Client: The target is a KTSC domain-containing protein: MSIPEMVPVASSNVAEIGHDANTEVLFIRFNDGSLYTYKGVPVFEYEGLLSADSVGSYLHRNIKGNYPYERIG

My starting nanobody, numbered sequentially along the chain, is: QVQLQESGGGLVQAGGSLRLSCAASGRTDSINSMGWFRQAPGKEREFVATVDLYTGKTVYADFVKGRFTLSRDNAKNMVYLQMNSLKPEDTAVYYCGASKHFHITTRLSDYNYWGQGTQVTVSS

Folding the sequences together gives this model.
């Protein structure tokens, strides 16, 4: 699995985010160092994360319960 | 940080029921799940049940199936463990734990905050 460009974000929980538009996989690195993938995440969700007032809140409301996920690191 | 206070433990006969409560205070916006672990004398602390405070997803240990129900009241920062059909092997100190881990987890090492424990004793 190829990890896309990861973009740092200002968040109490999240260190950086990335998205592979071809595979629709969202990548989230949390501040504890863990790396998660979320499958089937369209690009508009990633754009929403990049523009969110709170990345953590966006993840809780729109991502956590809506897309299958896996810890890969 | 976060303080956790358990209540509801006690002595009960086999087949009986108890309801444990855990109140969270402090920086409760920093935790993502709350749950219960237990430790019998001479044994390791083991997972019982946990709930994701945002989604409501609940996970139970295999030995619990059908006997215990975990619920939450987010307005009060409370979780409850309803324990039914209790057996002598359920005798243990029950600890409330809270985790900052973003996704729900059953791993002891992923829990950041702990209460002091409440004793549950099930007599035959």
């Amino acid at each position: 699995m190829s990890i896309p460009e990861m973009v740092p974000v200002a968040s109490s929980n999240v260190a950086e985010i990335g998205h592979d538009a071809n595979t629709e996989v969202l990548f989230i690195r949390f501040n504890d160092g863990s790396l998660y993938t979320y499958k089937g995440v369209p690009v508009f969700e990633y754009e929403g994360l990049l523009s969110a007032d709170s990345v953590g809140s966006y993840l809780h409301r729109n991502i956590k319960g809506n897309y299958p996920y896996e810890r890969i690191g | 940080q976060v303080q956790l206070q358990e209540s509801g433990g006690g002595l009960v006969q086999a087949g009986g029921s108890l309801r444990l409560s855990c109140a969270a205070s402090g920086r409760t916006d920093s935790i993502n799940s709350m749950g219960w672990f237990r430790q019998a004398p001479g044994k390791e602390r083991e997972f019982v049940a946990t709930v994701d405070l945002y989604t409501g997803k609940t996970v139970y240990a295999d030995f619990v199936k059908g006997r215990f129900t975990l619920s939450r009241d987010n307005a009060k920062n409370m979780v409850y463990l309803q324990m039914n059909s209790l057996k002598p092997e359920d005798t243990a100190v029950y600890y409330c734990g809270a985790s900052k881990h973003f996704h729900i987890t059953t791993r002891l090492s992923d829990y950041n905050y702990w209460g002091q424990g409440t004793q549950v004793t099930v007599s035959s």

What is the site like?

Consultant: It spans strands bearing the target's Phe30, Tyr36, Tyr38, Tyr69 and Arg71, a helix with Leu59 and His60, and loops with Asp32 and Lys64. All structures and outcomes here are computed, not measured. The starting nanobody, our first baseline, has no reliable pose.

Client: What about Y54R in CDR2 with I104R in CDR3?

Consultant: That pair is expected to hurt. Both replacements add positive charge, but neither design settles into a dependable pose, so contacts cannot explain it.

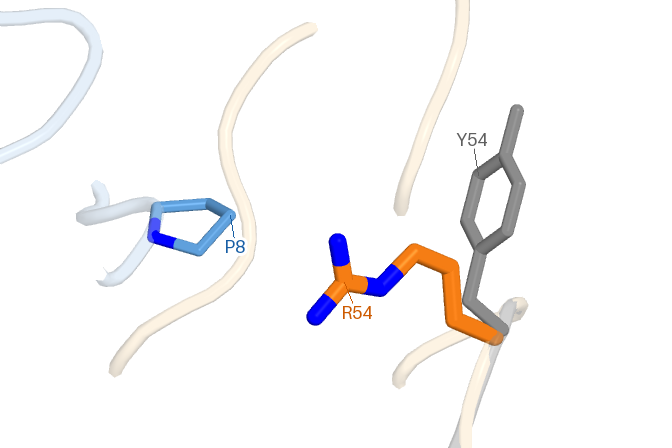
Y54R near target Pro8, with the old binder laid onto the new pose, the old side chain gray, the new orange and target residues blue. Throughout, dashed lines are the polar contacts of just the one model drawn; the discussion ignores those that don't recur across predictions.

Client: And N32D in CDR1 with H101L in CDR3?

Consultant: Together they are expected to help greatly, and they become the baseline. A defined pose emerges: the binder's Asp32 hydrogen-bonds to and rests against target His60, and forms a salt bridge with target Lys64. Leu101 only grazes the target's own Asp32. The new charge pair looks useful, though this variant cannot separate the replacements.

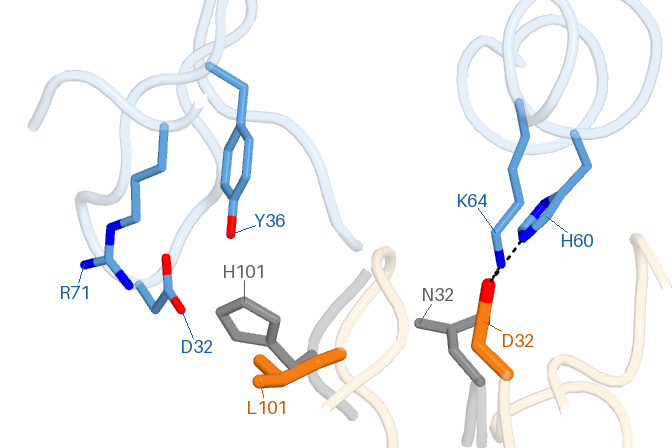
N32D and H101L with target Asp32, Tyr36, His60 and Lys64.

Client: How does D32A fare with T55D in CDR2?

Consultant: It should hurt badly, leaving no credible pose. Alanine cannot make the aspartate's polar bonds, and the binder's Thr55, which lay against target Lys64, changes too. An acid at 55 evidently does not compensate.

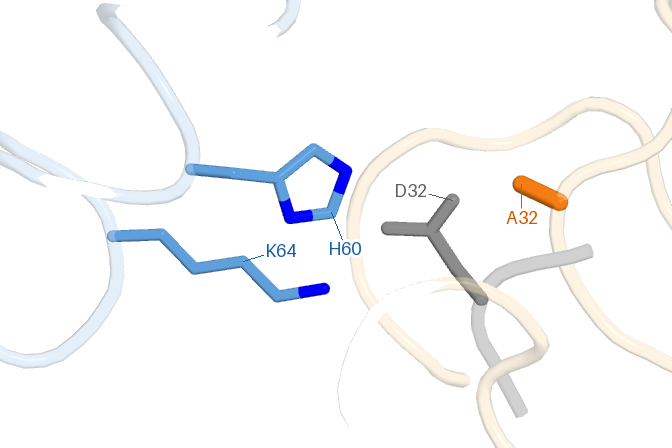
D32A with target His60 and Lys64.

Client: What about D32W with F102H in CDR3?

Consultant: The prediction is that they hurt severely, and the pose becomes uncertain. The binder's Phe102 nestled against target Phe30, Leu59, His60 and Lys64, with a backbone hydrogen bond to that lysine. Histidine is more polar, while tryptophan removes the charge at 32; either could be responsible.

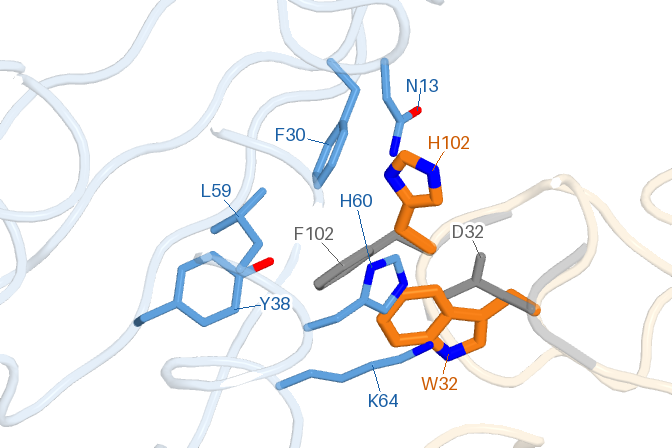
F102H and D32W laid onto the earlier pose, with target Phe30, Leu59, His60 and Lys64.

Client: Suppose we combine D32N with L108A in CDR3?

Consultant: Expect that to hurt. The binder's Asn32 merely brushes target Asn13 and His60, without the salt bridge or hydrogen bond. Position 108 makes no lasting contact either way, so the missing charge is the likelier cause.

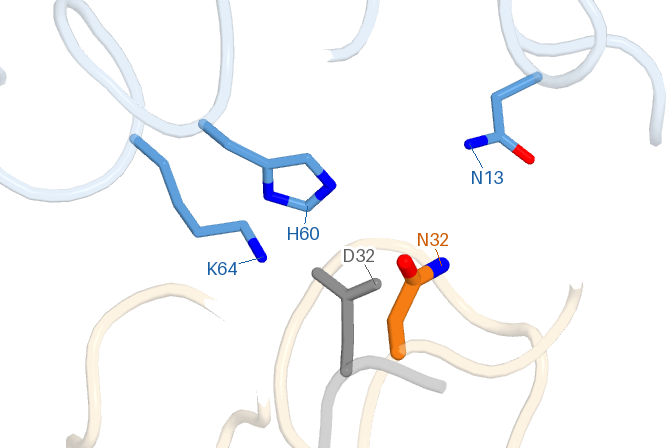
D32N with target Asn13, His60 and Lys64.

Client: And D32N with Y54R?

Consultant: This is predicted to hurt a great deal, with no trustworthy pose. Besides losing the acid, the binder loses Tyr54's ring against target His60. Arginine might also be unwelcome near the target's positive Lys64.

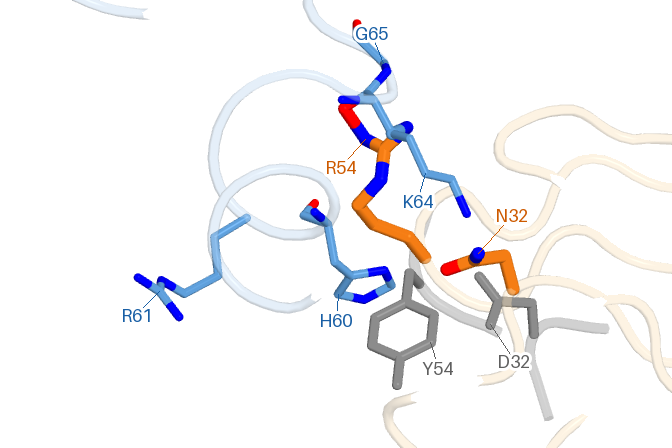
Y54R and D32N with target His60, Arg61 and Lys64.

Client: What of K57E in CDR2 with L101H?

Consultant: They are expected to help, and both enter the baseline. The binder's restored His101 hydrogen-bonds to target Asp32 and Tyr36 and leans on the tyrosine, whereas leucine has no polar atoms in its side chain to offer. Glu57, like the lysine, only skims target Tyr69. Contacts point toward the histidine, which also suggests N32D drove the earlier gain.

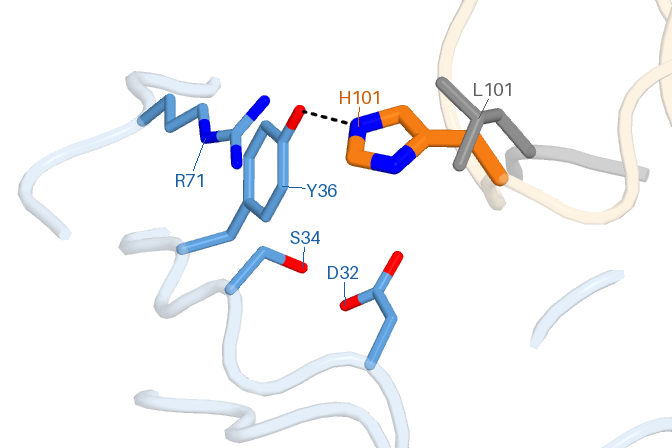
L101H with target Asp32, Ser34, Tyr36 and Arg71.

Client: How about Y54M with F102V?

Consultant: The pair should hurt heavily; the pose is no longer reliable. The binder gives up two rings, Tyr54 against target His60 and Phe102 against the patch around target Phe30. Valine may be too short for that patch, but neither replacement is isolated.

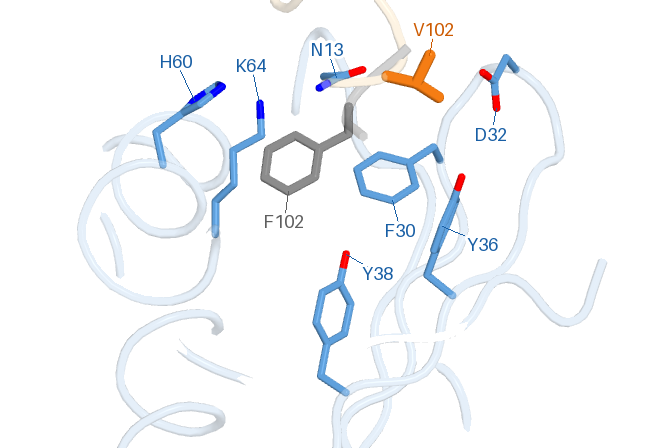
F102V laid onto the earlier pose, with target Phe30, His60 and Lys64.

Client: And E57L with H101A?

Consultant: They are expected to hurt. Neither new residue keeps a steady contact. The binder's Glu57 had only a light touch on target Tyr69, so the more visible loss is His101's bonding to target Asp32 and Tyr36.

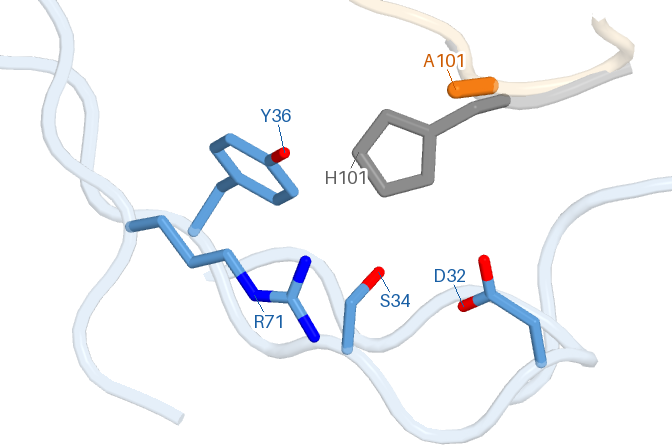
H101A with target Asp32 and Tyr36.

Client: What does R107D in CDR3 do alone?

Consultant: It is expected to make little difference, so the baseline stays. The binder's Arg107 sat near the equally positive target Arg71. Aspartate removes that like-charge pairing but finds no lasting partner.

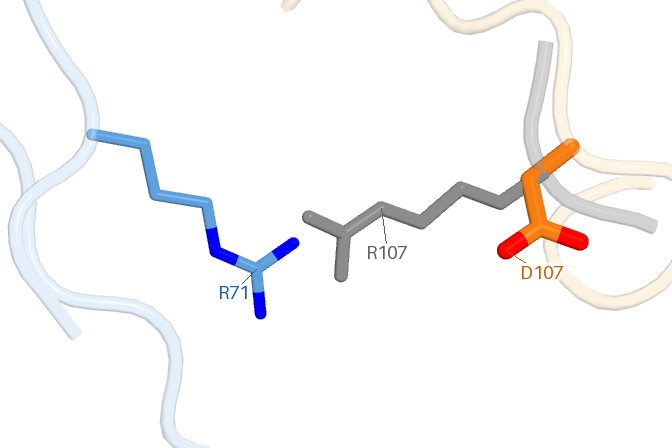
R107D with target Arg71.

Client: And R107D together with D32N?

Consultant: That is predicted to hurt sharply. The binder's Asn32 still hydrogen-bonds to target His60, but the salt bridge to Lys64 is gone, and Asp107 again has no steady contact. Since R107D alone is about neutral, the charge at 32 is probably what matters.

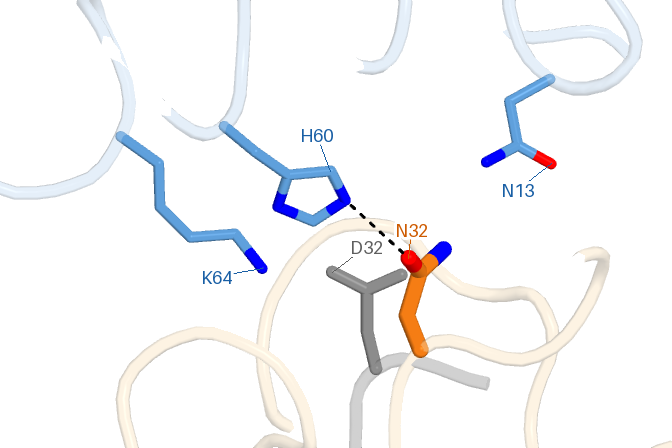
D32N with target Asn13, His60 and Lys64.

Client: What about I104P?

Consultant: It is expected to help substantially and joins the baseline. Proline, like isoleucine, scarcely reaches target Tyr69, so its own contacts do not explain this. Elsewhere, the binder's Glu57 now presses against Tyr69, and its Arg107 against target Arg71. Proline restricts the backbone and may hold CDR3 in a better-fitting shape.

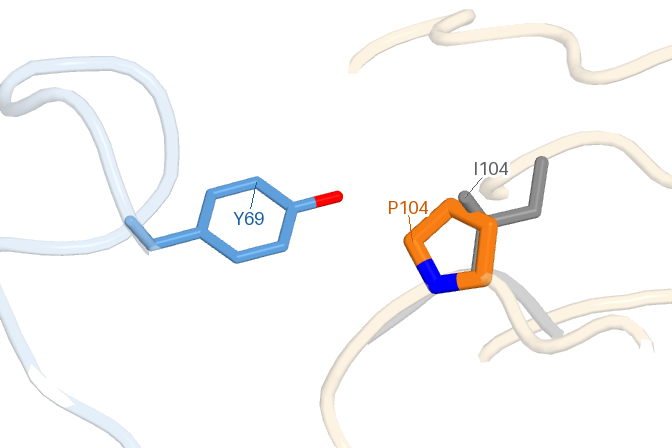
I104P with target Tyr69.

Client: How does F102Y fare with D110A in CDR3?

Consultant: The variant should hurt considerably, and no dependable pose remains. Tyrosine adds a hydroxyl where the binder's Phe102 met target Phe30 and Leu59. Alanine removes Asp110's salt bridge to target Arg71, along with its like-charge proximity to target Asp32. The two effects cannot be separated.

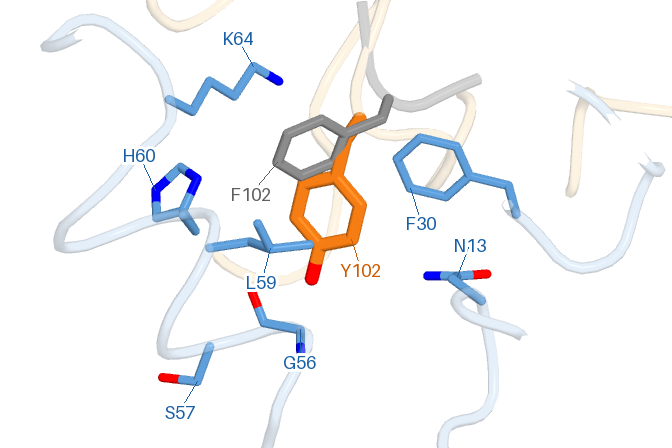
F102Y with target Phe30, Leu59, His60 and Lys64.

Client: And F102L alone?

Consultant: It is expected to hurt greatly. Leucine meets the same target residues, Phe30, Leu59, His60 and Lys64, and keeps the backbone hydrogen bond, so the contacts do not explain the drop. Perhaps a broad, flat ring fills the space better.

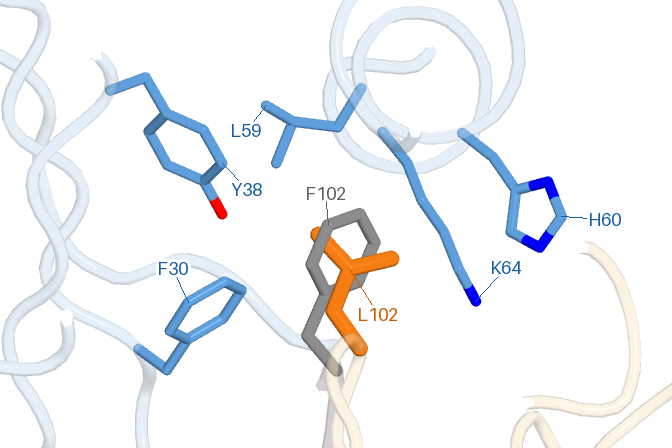
F102L with target Phe30, Leu59, His60 and Lys64.

Client: What about R107K with D110L?

Consultant: The prediction is that they hurt badly. Both binder positions let go of target Arg71, losing Arg107's close contact and Asp110's salt bridge. The binder's Tyr54 gains contact with target Lys64, apparently too little to compensate.

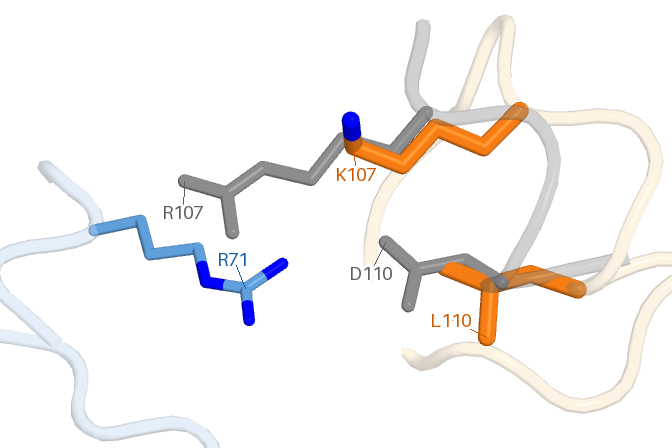
R107K and D110L with target Arg71.

Client: And H101F with R107S?

Consultant: Expect these to hurt severely. The binder's His101 was by now hydrogen-bonding to target Asp32, Tyr36 and Arg71; phenylalanine only lies against Asp32. Ser107 loses touch with Arg71. The binder's Asp110 no longer sits near target Asp32, but any relief seems outweighed.

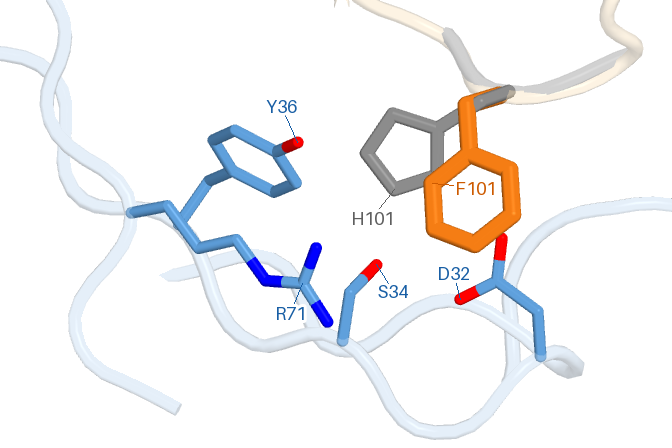
H101F with target Asp32, Tyr36 and Arg71.

Client: What does E57A do?

Consultant: It is expected to hurt. In this baseline, the binder's Glu57 hydrogen-bonds to and rests on target Tyr69, and alanine does neither. This single replacement suggests that the glutamate's reach and polar tip both suit that tyrosine.

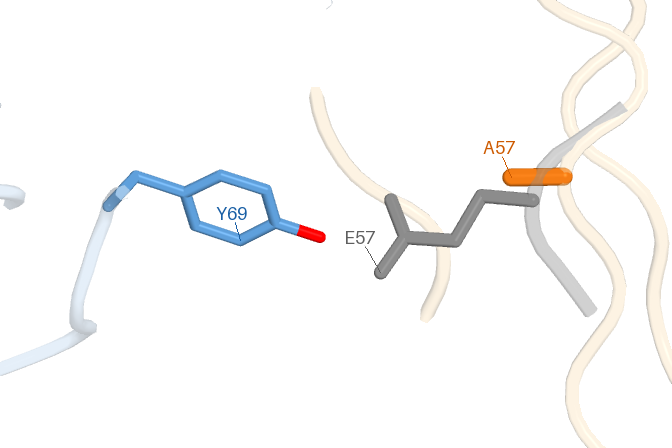
E57A with target Tyr69.

Client: And F102N?

Consultant: That should hurt a great deal. Asparagine keeps the backbone bond to target Lys64 and contact with Phe30, and adds a hydrogen bond to target Asn13. However, it no longer packs against Leu59, His60 or Lys64, and one polar bond seems a poor trade for that.

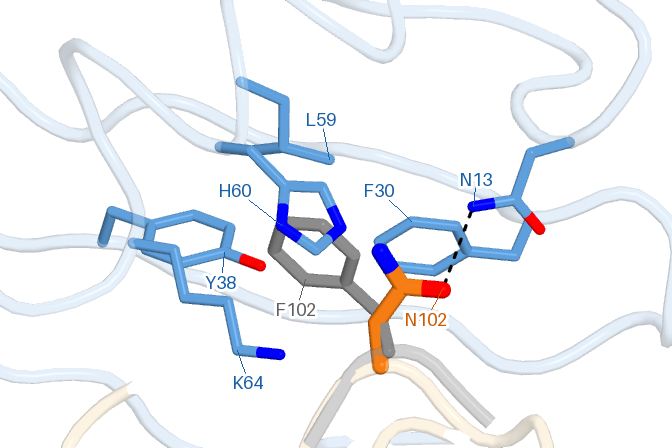
F102N with target Asn13, Phe30, Leu59, His60 and Lys64.

Client: Which design comes out best overall?

Consultant: The one carrying N32D, K57E and I104P, with His101 as it began. It is predicted to be far better than the start, with a confidently modelled interface: QVQLQESGGGLVQAGGSLRLSCAASGRTDSIDSMGWFRQAPGKEREFVATVDLYTGETVYADFVKGRFTLSRDNAKNMVYLQMNSLKPEDTAVYYCGASKHFHPTTRLSDYNYWGQGTQVTVSS

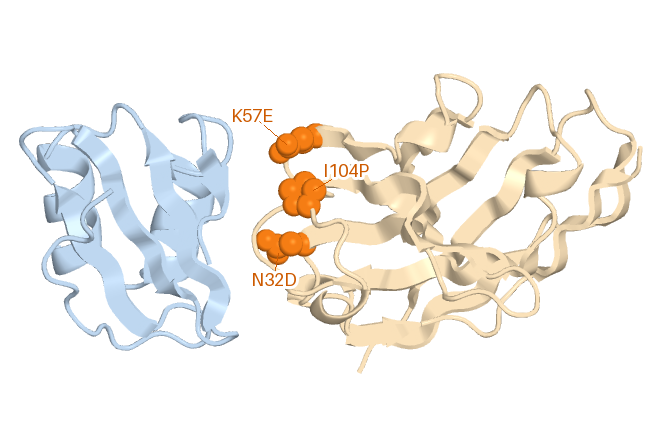
The final complex, with the target pale blue, the binder pale orange and side chains that differ from the start as orange spheres.

Client: So what does this target want from a binder?

Consultant: The predictions favor phenylalanine at binder position 102, against target Phe30, Leu59, His60 and Lys64, and aspartate at 32 to pair with Lys64 and bond to His60. The binder's Asp52 also pairs with that lysine, while Tyr54 and Thr55 rest on His60 and Lys64 respectively.

Along the strands, they favor side chains that both pack and hydrogen-bond: the binder's His101 at target Asp32, Tyr36 and Arg71, and Glu57 at target Tyr69. Its His103 lies against target Tyr36, Tyr38 and Tyr69, though it is never varied. Proline is preferred at 104, probably for loop shape. Asp110 and Arg107 engage target Arg71, but their separate worth in this design is uncertain.

The predictions argue against neutralizing binder position 32, putting a smaller or more polar residue at 102, or stripping the hydrogen-bonding groups from 57 and 101.